Substitutions in a minibinder against DNA polymerase III subunit chi

The target was DNA polymerase III subunit chi from an unclassified Oleiphilus.

Target sequence: MPRIDLYLLNEANFSEQIAFCCRLTEKALQQHSRIHIQTVDAIQNEALNSALWTFKLESFIPHSLGQNESESKTAPVIIDDKPLKSSLQKDDSLLILLRKQLPERLEDFSRLCLIIPNIEIEIQDARTLYKQLKSLGHEVHIHDLRKA

Starting binder: MLSLLEFAEERKKKLKKDNPDWEVDLFYNPYRNRILAHAVEDGKQVLTLAIMRDEDGEFVVREKEYAQ

This is the structural model for those sequences.
């Protein structure tokens, strides 16, 4: 079973969700050899692609979009808005979930991170995901960053 | 004079020559005009080089190693 971390952000906007995702990705590369970031759509794909290149002057985050097959073989970070393929490599794999539906195969990952902006509908959807994860027997670690 | 890509390709070749078991690929950062050369051994990341030019046009290479 993967470790589940749920981050509740203080900021009520999607741009901070992307910024937090970049910081989490950079930190997680110290512990994970493959990071999948599942976005909601192609617009979010490009926003995250741009942010990973620009959020720090000195960041070292090689990444590719999932539809770019030539880069995805060795990229430690893969961004995709499409459903994840069932035959993913499991060792040291982290999934960062920016969309509202869980993948069909949670066992393909050693860790799952959810990043929730402080927006009412997003918090409601996060409660639904939490209930799904608990009903499947997962321990969910909640990181409430609001007013920290 | 080598372009940024040509210089990065030469560094990739050197990494692969010195480390035959590494897979090495290049990732272009168009926003900072940098190229990352990322090396993996047996599915685990071992090294990333950031290749860029300084203000004088000279190539600069910075590296990051990964904890094992």
């Amino acid at each position: 079973m993967p470790r589940i971390d749920l981050y509740l952000l203080n900021e009520a906007n999607f741009s901070e969700q992307i910024a937090f995702c970049c910081r989490l990705t950079e930190k997680a590369l110290q512990q994970h050899s493959r990071i999948h970031i599942q976005t909601v759509d192609a617009i979010q794909n490009e926003a995250l692609n741009s942010a990973l290149w620009t959020f720090k002057l000195e960041s070292f985050i090689p990444h590719s979009l999932g539809q770019n097959e030539s880069e995805s073989k060795t990229a430690p970070v893969i961004i995709d808005d499409k459903p994840l393929k069932s035959s993913l490599q499991k060792d040291d794999s982290l999934l960062i979930l920016l969309r509202k539906q869980l993948p069909e195969r949670l066992e393909d990952f050693s860790r799952l991170c959810l990043i929730i902006p402080n927006i009412e509908i997003e918090i409601q959807d996060a409660r639904t995901l939490y209930k799904q994860l608990k009903s499947l027997g997962h321990e969910v670690h909640i990181h409430d960053l609001r007013k920290a | 004079m080598l372009s940024l890509l040509e210089f990065a390709e030469e560094r990739k070749k050197k990494l692969k020559k010195d480390n035959p078991d590494w897979e090495v690929d290049l990732f272009y950062n168009p926003y900072r005009n940098r190229i990352l050369a990322h090396a993996v051994e047996d599915g685990k990341q071992v090294l990333t080089l950031a290749i860029m030019r300084d203000e004088d046009g000279e190539f600069v290479v910075r590296e990051k190693e990964y904890a094992q």

All structures and binding outcomes below were predicted computationally, and none came from an assay.

Round 1 changed binder leucine 36 to isoleucine, alanine 50 to serine and glutamate 63 to methionine. This variant was predicted to underperform the starting design, which remained the reference, the best design so far. On strand 2, Leu36 had touched target Trp53, Phe60, Ile61 and Pro62, whereas Ile36 reached only Trp53 and Pro62. Ser50 also placed a polar group against target Phe60, so either change may have hurt.

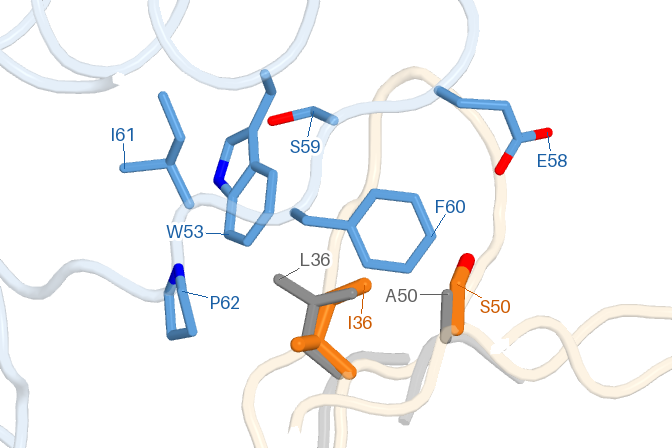
Leucine 36 to isoleucine and alanine 50 to serine near target Trp53 and Phe60, with old side chains gray, new ones orange and target residues blue. Here and below, any dashes link polar atoms that lie close in one sampled model; some don't hold up in repeat predictions, and the text doesn't count them.

Round 2 changed arginine 32 to serine and threonine 48 to tryptophan. Against the reference, predicted binding was far weaker. Arg32 had hydrogen-bonded to the target's Thr54 backbone, and Thr48 had rested on target Phe60. The variant could not be placed reliably, leaving the cause unresolved.

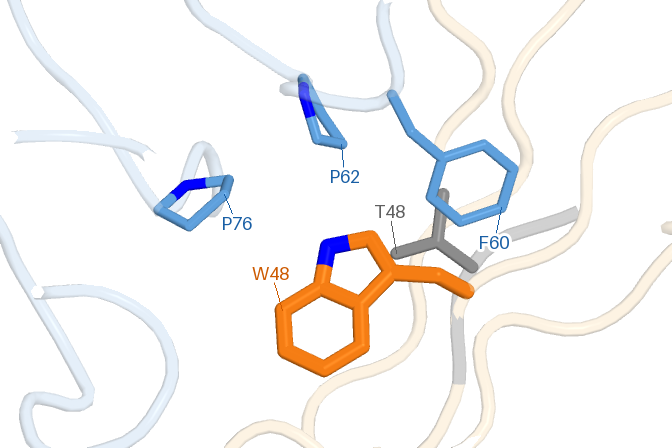
Threonine 48 to tryptophan near target Phe60, Pro62 and Pro76.

In round 3, tyrosine 28 to methionine left the modelled interaction about the same and was not kept. Both side chains only grazed target Trp53 from strand 1.

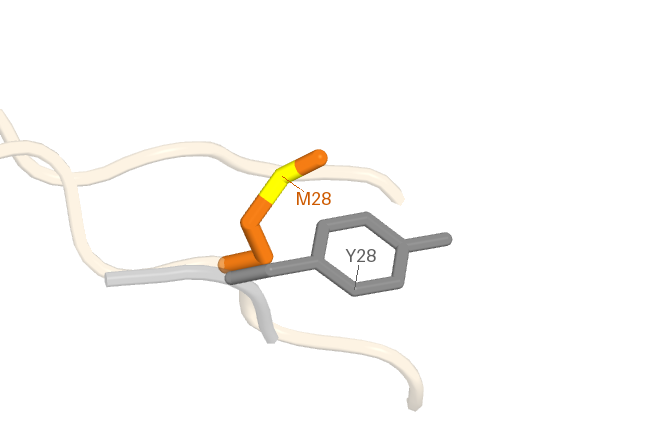
Tyrosine 28 to methionine, with no target residue close enough to draw.

In round 4, owing to arginine 34 to glutamine, the predicted complex strengthened, and the variant became the reference. This loop residue lost its hydrogen bond to the target's Leu57 backbone, so the benefit may have been indirect. Binder Arg32 gained a bond to the target's Trp53 backbone, and binder Met52 replaced Thr48 and Lys64 against target Phe60.

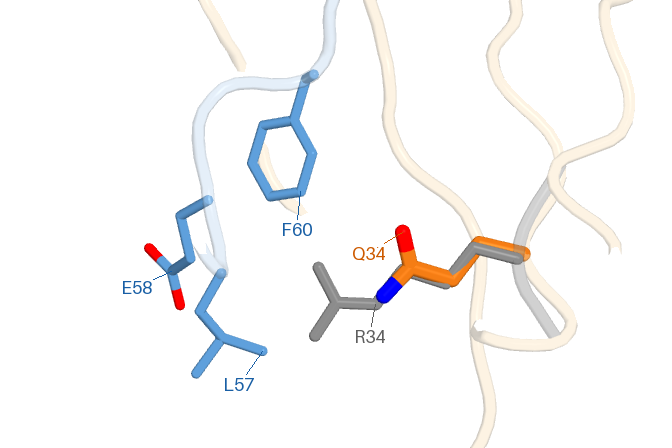
Arginine 34 to glutamine near target Leu57, Glu58 and Phe60.

In round 5, glutamine 45 to isoleucine was predicted to reduce affinity relative to the reference. On strand 3, Gln45 had hydrogen-bonded to the target backbone at Leu29 and His32 and touched Ser33 and Pro76. Isoleucine, lacking an amide, kept only the Ser33 contact, and these uncompensated losses probably explained the decline.

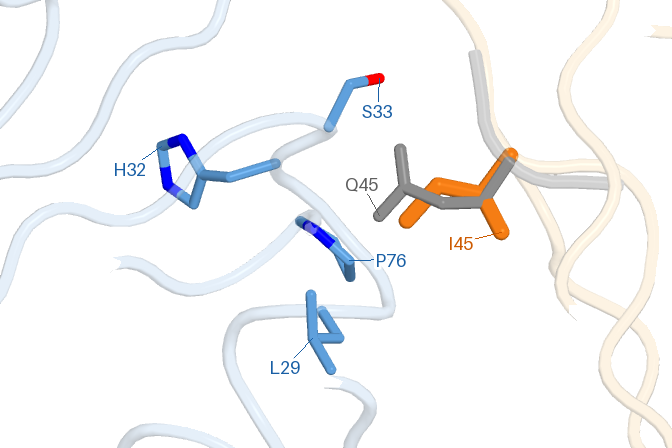
Glutamine 45 to isoleucine near target Leu29, His32 and Ser33.

In round 6, glutamine 45 to serine and tyrosine 66 to threonine rendered the binder less potent in predicted binding. The short serine lost glutamine's hydrogen bonds, while Thr66 on strand 4 gave up the ring's contact with target Leu29. Both side chains probably lacked the reach.

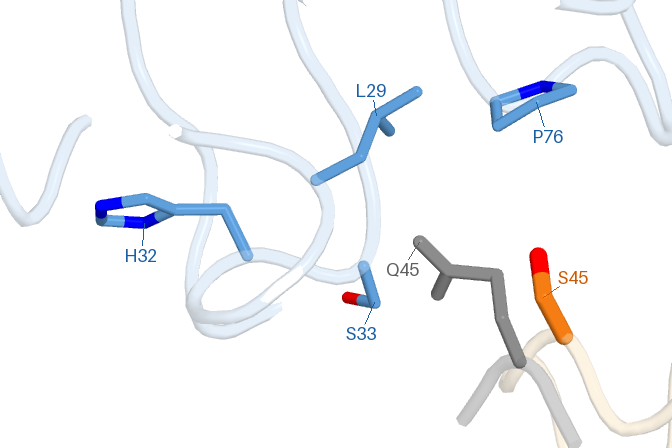
Glutamine 45 to serine near target Leu29, His32 and Pro76.

The round 7 binder, with proline 30 to tryptophan, was expected to underperform the reference. Pro30 had only brushed target Trp53, and Trp30 found no lasting contact. The contacts explained little, although proline may have helped hold the loop's shape.

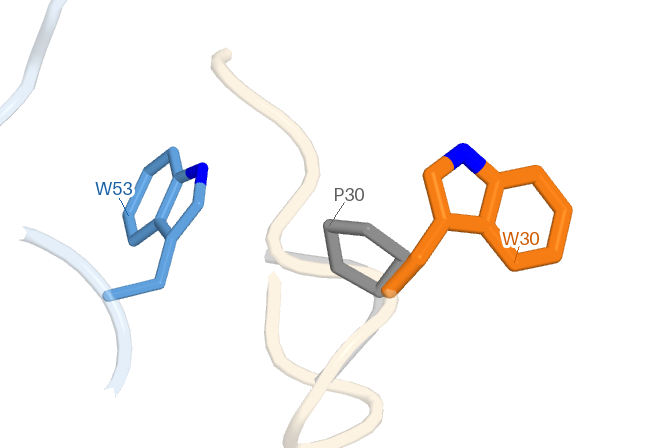
Proline 30 to tryptophan near target Trp53.

Round 8 changed aspartate 25 to leucine and histidine 38 to methionine. Versus the reference, computed binding was weaker. Leu25 still met target Thr74, and Met38 still met target Pro62 and Pro76. Contacts elsewhere were both gained and lost, offering no clear explanation.

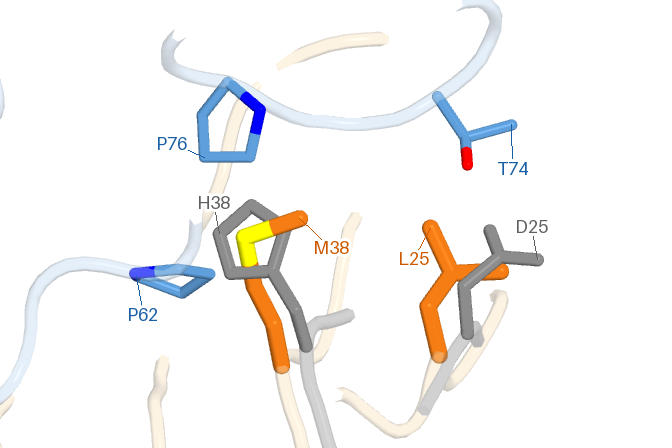
Aspartate 25 to leucine and histidine 38 to methionine near target Pro62, Thr74 and Pro76.

The finding of round 9 was that arginine 32 to phenylalanine greatly weakened the predicted interaction. Arg32 had bonded to the target backbone at Trp53 and Thr54 and lain against Leu57. A phenyl ring cannot donate such hydrogen bonds, which may be why no dependable binding arrangement emerged.

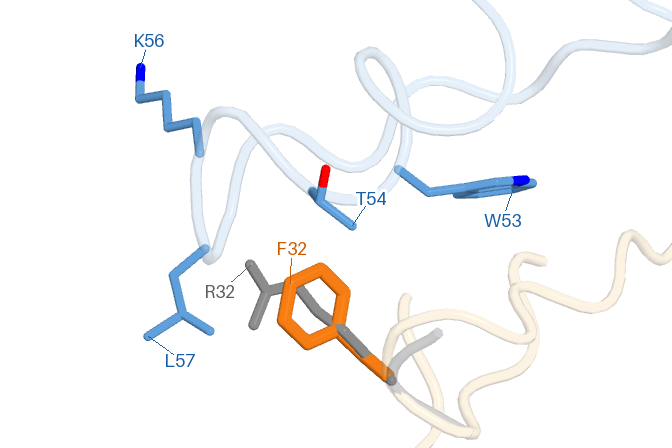
Arginine 32 to phenylalanine, overlaid on the earlier pose, near target Trp53, Thr54 and Leu57.

Round 10 changed phenylalanine 27 to tryptophan, tyrosine 31 to phenylalanine and arginine 32 to valine. With these, the modelled complex weakened. Both aromatic replacements kept their contacts, and Trp27 added target Thr74, but Val32 had no stable partner. The loss of arginine was a plausible cause, though not isolated here.

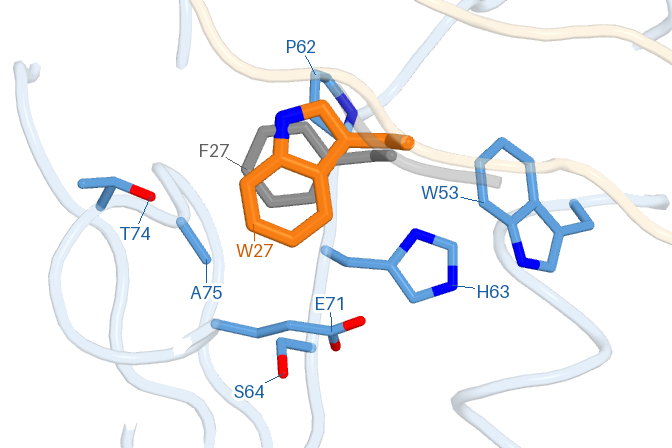
Phenylalanine 27 to tryptophan near target Pro62, Glu71, Thr74 and Ala75.

In round 11, phenylalanine 27 to leucine with tyrosine 28 to phenylalanine was predicted to reduce affinity sharply. Leu27 retained target Pro62 and Glu71 but lost Ala75, and binder Lys64 lost a bond to the target's Ser59 backbone. Since position 28 had tolerated methionine, the missing ring at 27 was the likelier cause.

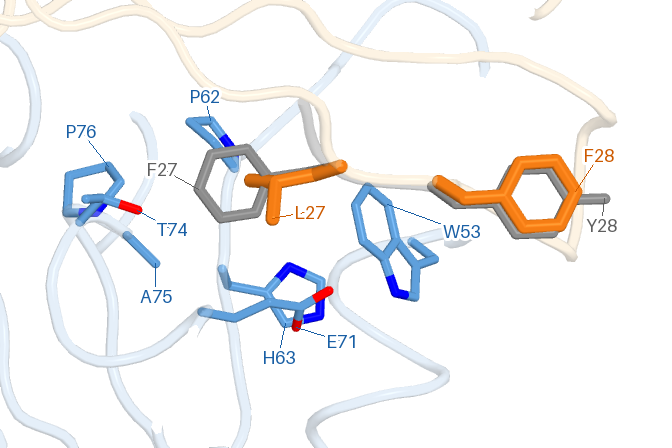
Phenylalanine 27 to leucine and tyrosine 28 to phenylalanine near target Trp53, Pro62 and Ala75.

In round 12, glycine 43 to tyrosine and tyrosine 66 to tryptophan made the design a less potent binder in the model. Tyr43 settled against target Lys90, and Trp66 kept target Leu29. Losses elsewhere, including binder Met52 against target Phe60, may have outweighed the added contact.

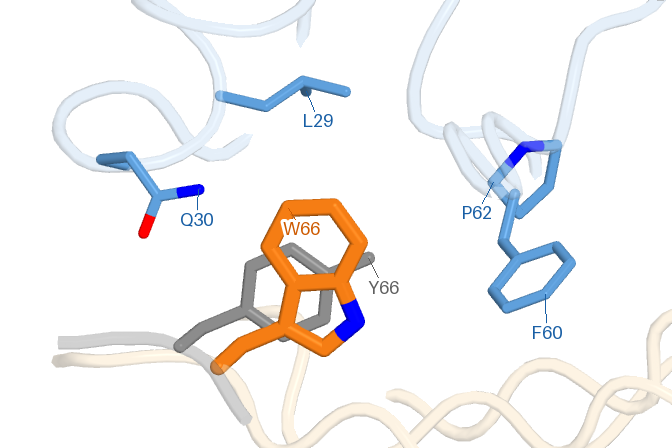
Tyrosine 66 to tryptophan near target Leu29 and Gln30.

The round 13 binder, with leucine 36 to valine, was predicted to underperform the reference. Like isoleucine earlier, valine kept target Trp53 and Pro62 but lost Phe60 and Ile61. Both branch close to the backbone, suggesting that leucine's more distant branch filled this hydrophobic patch better.

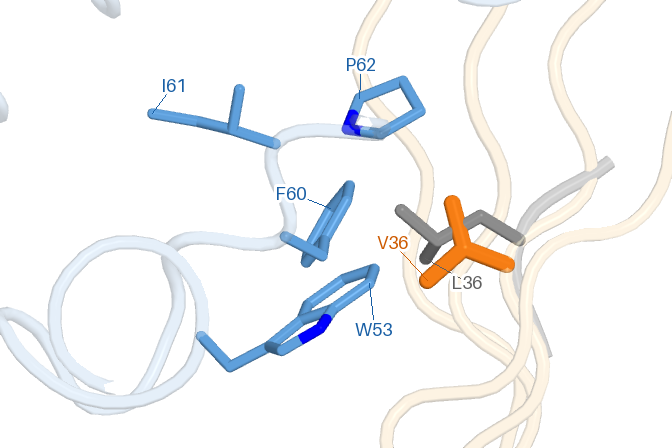
Leucine 36 to valine near target Trp53, Phe60, Ile61 and Pro62.

Round 14 changed glutamate 10 to leucine, tyrosine 28 to arginine and alanine 67 to proline. Predicted binding was tighter, and this variant became the reference. Pro67 rested on target Gln30, which alanine had only skimmed, and binder Tyr31 gained a hydrogen bond to target Ser50. Leu10, in the helix, made no lasting target contact, and Arg28 remained peripheral. No single substitution could be credited.

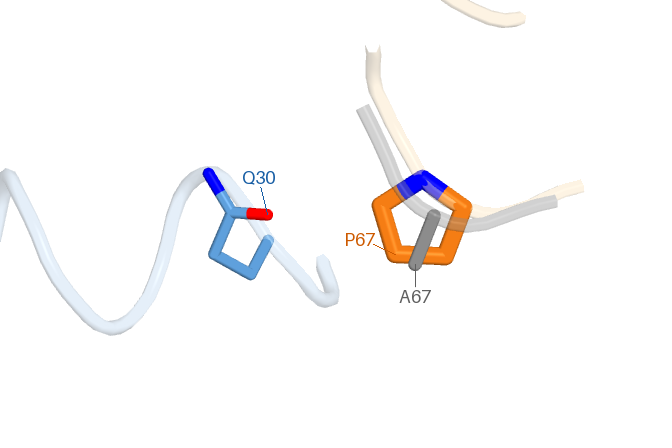
Alanine 67 to proline near target Gln30.

In round 15, owing to asparagine 29 to glycine and glutamine 34 to tyrosine, the computed complex weakened greatly. Gly29 lost most of asparagine's contact with target Trp53, although Tyr34 now touched that ring as well as Phe60. Glycine may have loosened the loop, or tyrosine may have crowded it.

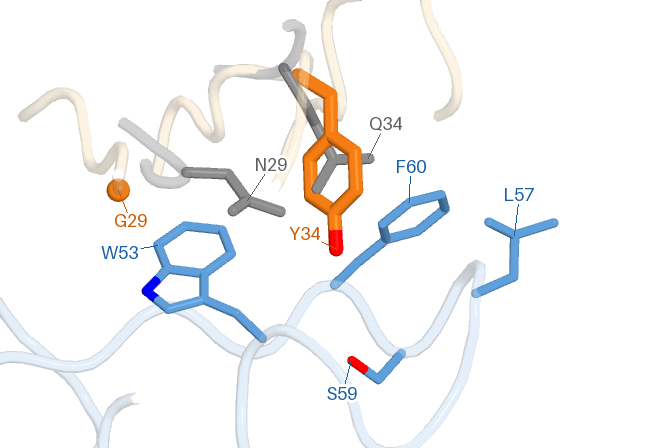
Asparagine 29 to glycine and glutamine 34 to tyrosine near target Trp53 and Phe60.

In round 16, phenylalanine 27 to serine, asparagine 29 to tryptophan and tyrosine 66 to glutamine were predicted to reduce affinity severely. No trustworthy complex was obtained. The substitutions removed rings that had met target Pro62 and Leu29 and added bulk beside target Trp53, any of which could have contributed.

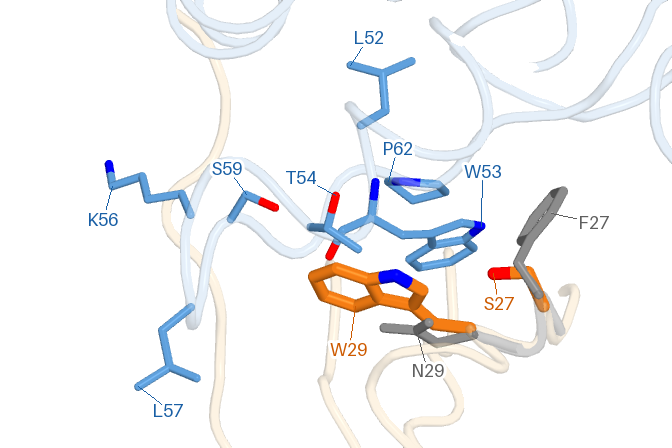
Phenylalanine 27 to serine and asparagine 29 to tryptophan, overlaid on the earlier pose, near target Trp53 and Pro62.

In round 17, glutamine 45 to proline and alanine 50 to leucine rendered the binder more potent in predicted binding, making it the reference. Pro45 gave up glutamine's hydrogen bonds but still touched target Ser33. On strand 3, Leu50 reached target Glu58 as well as Phe60, and binder Asn29 regained a bond to the target's Trp53 backbone. Fuller packing may have offset the lost bonds, but neither substitution was tested alone.

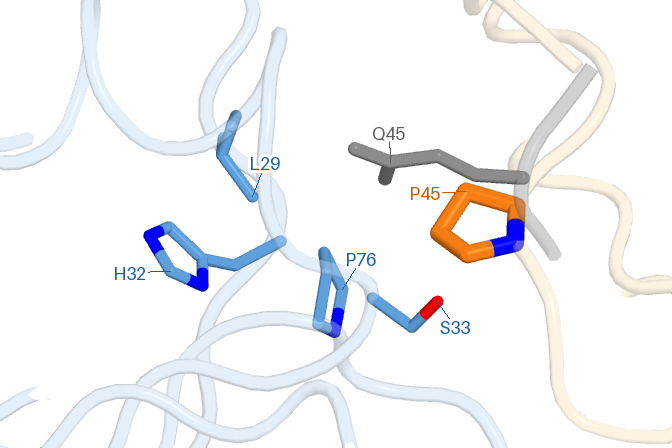
Glutamine 45 to proline near target Leu29, His32 and Ser33.

The round 18 binder, with asparagine 29 to leucine, glutamate 63 to valine and tyrosine 66 to alanine, was predicted to fall far below the reference. Its position on the target was uncertain. Glu63 and Tyr66 had made only glancing contacts, so suspicion fell on losing Asn29, which had bonded to the target's Trp53 backbone.

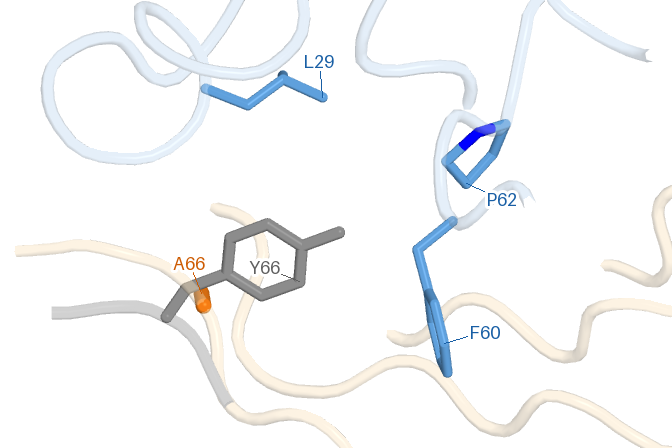
Tyrosine 66 to alanine, overlaid on the earlier pose, near target Leu29, Phe60 and Pro62.

Round 19 changed glutamate 23 to aspartate and glutamate 63 to arginine. Variant and reference were predicted to bind about equally, and the reference stood. Asp23 only skirted target Lys73 and Thr74, and Arg63 target Phe60, which may explain why even a charge reversal was tolerated.

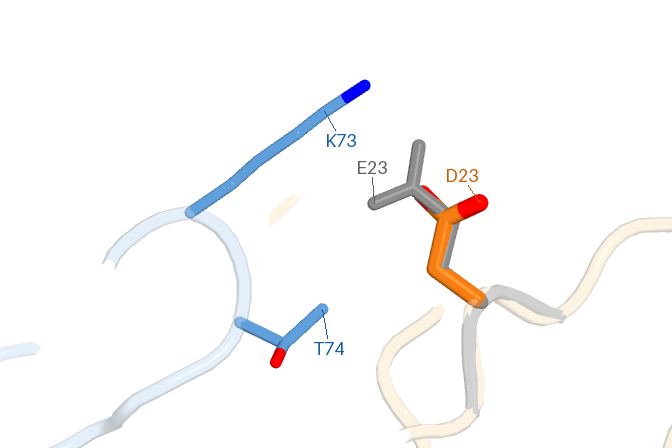
Glutamate 23 to aspartate near target Lys73 and Thr74.

The best design came from round 17 and was predicted to bind far better than the start, with a confidently modelled interface. It carried the substituted residues Leu10, Arg28, Gln34, Pro45, Leu50 and Pro67.

Final binder: MLSLLEFAELRKKKLKKDNPDWEVDLFRNPYRNQILAHAVEDGKPVLTLLIMRDEDGEFVVREKEYPQ

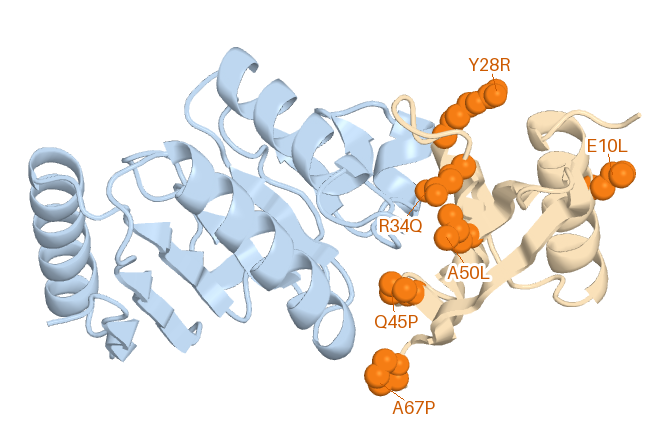
The final complex, with the target pale blue, the binder pale orange and side chains that differ from the start as orange spheres.

Overall, the predictions favored a binder that covered the target's hydrophobic Trp53, Phe60, Ile61 and Pro62 with leucine at 36 and an aromatic ring, phenylalanine, at 27. In the adjoining loop they favored hydrogen-bond donors, Asn29 and Arg32, for the target backbone at Trp53 and Thr54, with binder Tyr31 lying against those same residues and glutamine rather than arginine at 34. Binder Arg62 supplied a salt bridge to target Glu58 but was never varied. Leu50 with Pro45, and Pro67 with Leu10 and Arg28, were favored only as sets. The predictions argued against early-branching side chains at 36, smaller ones at 27, nonpolar replacements at 29 or 32, tryptophan at 30 and isoleucine at 45, although the evidence at 27 and 29 came only from combined substitutions.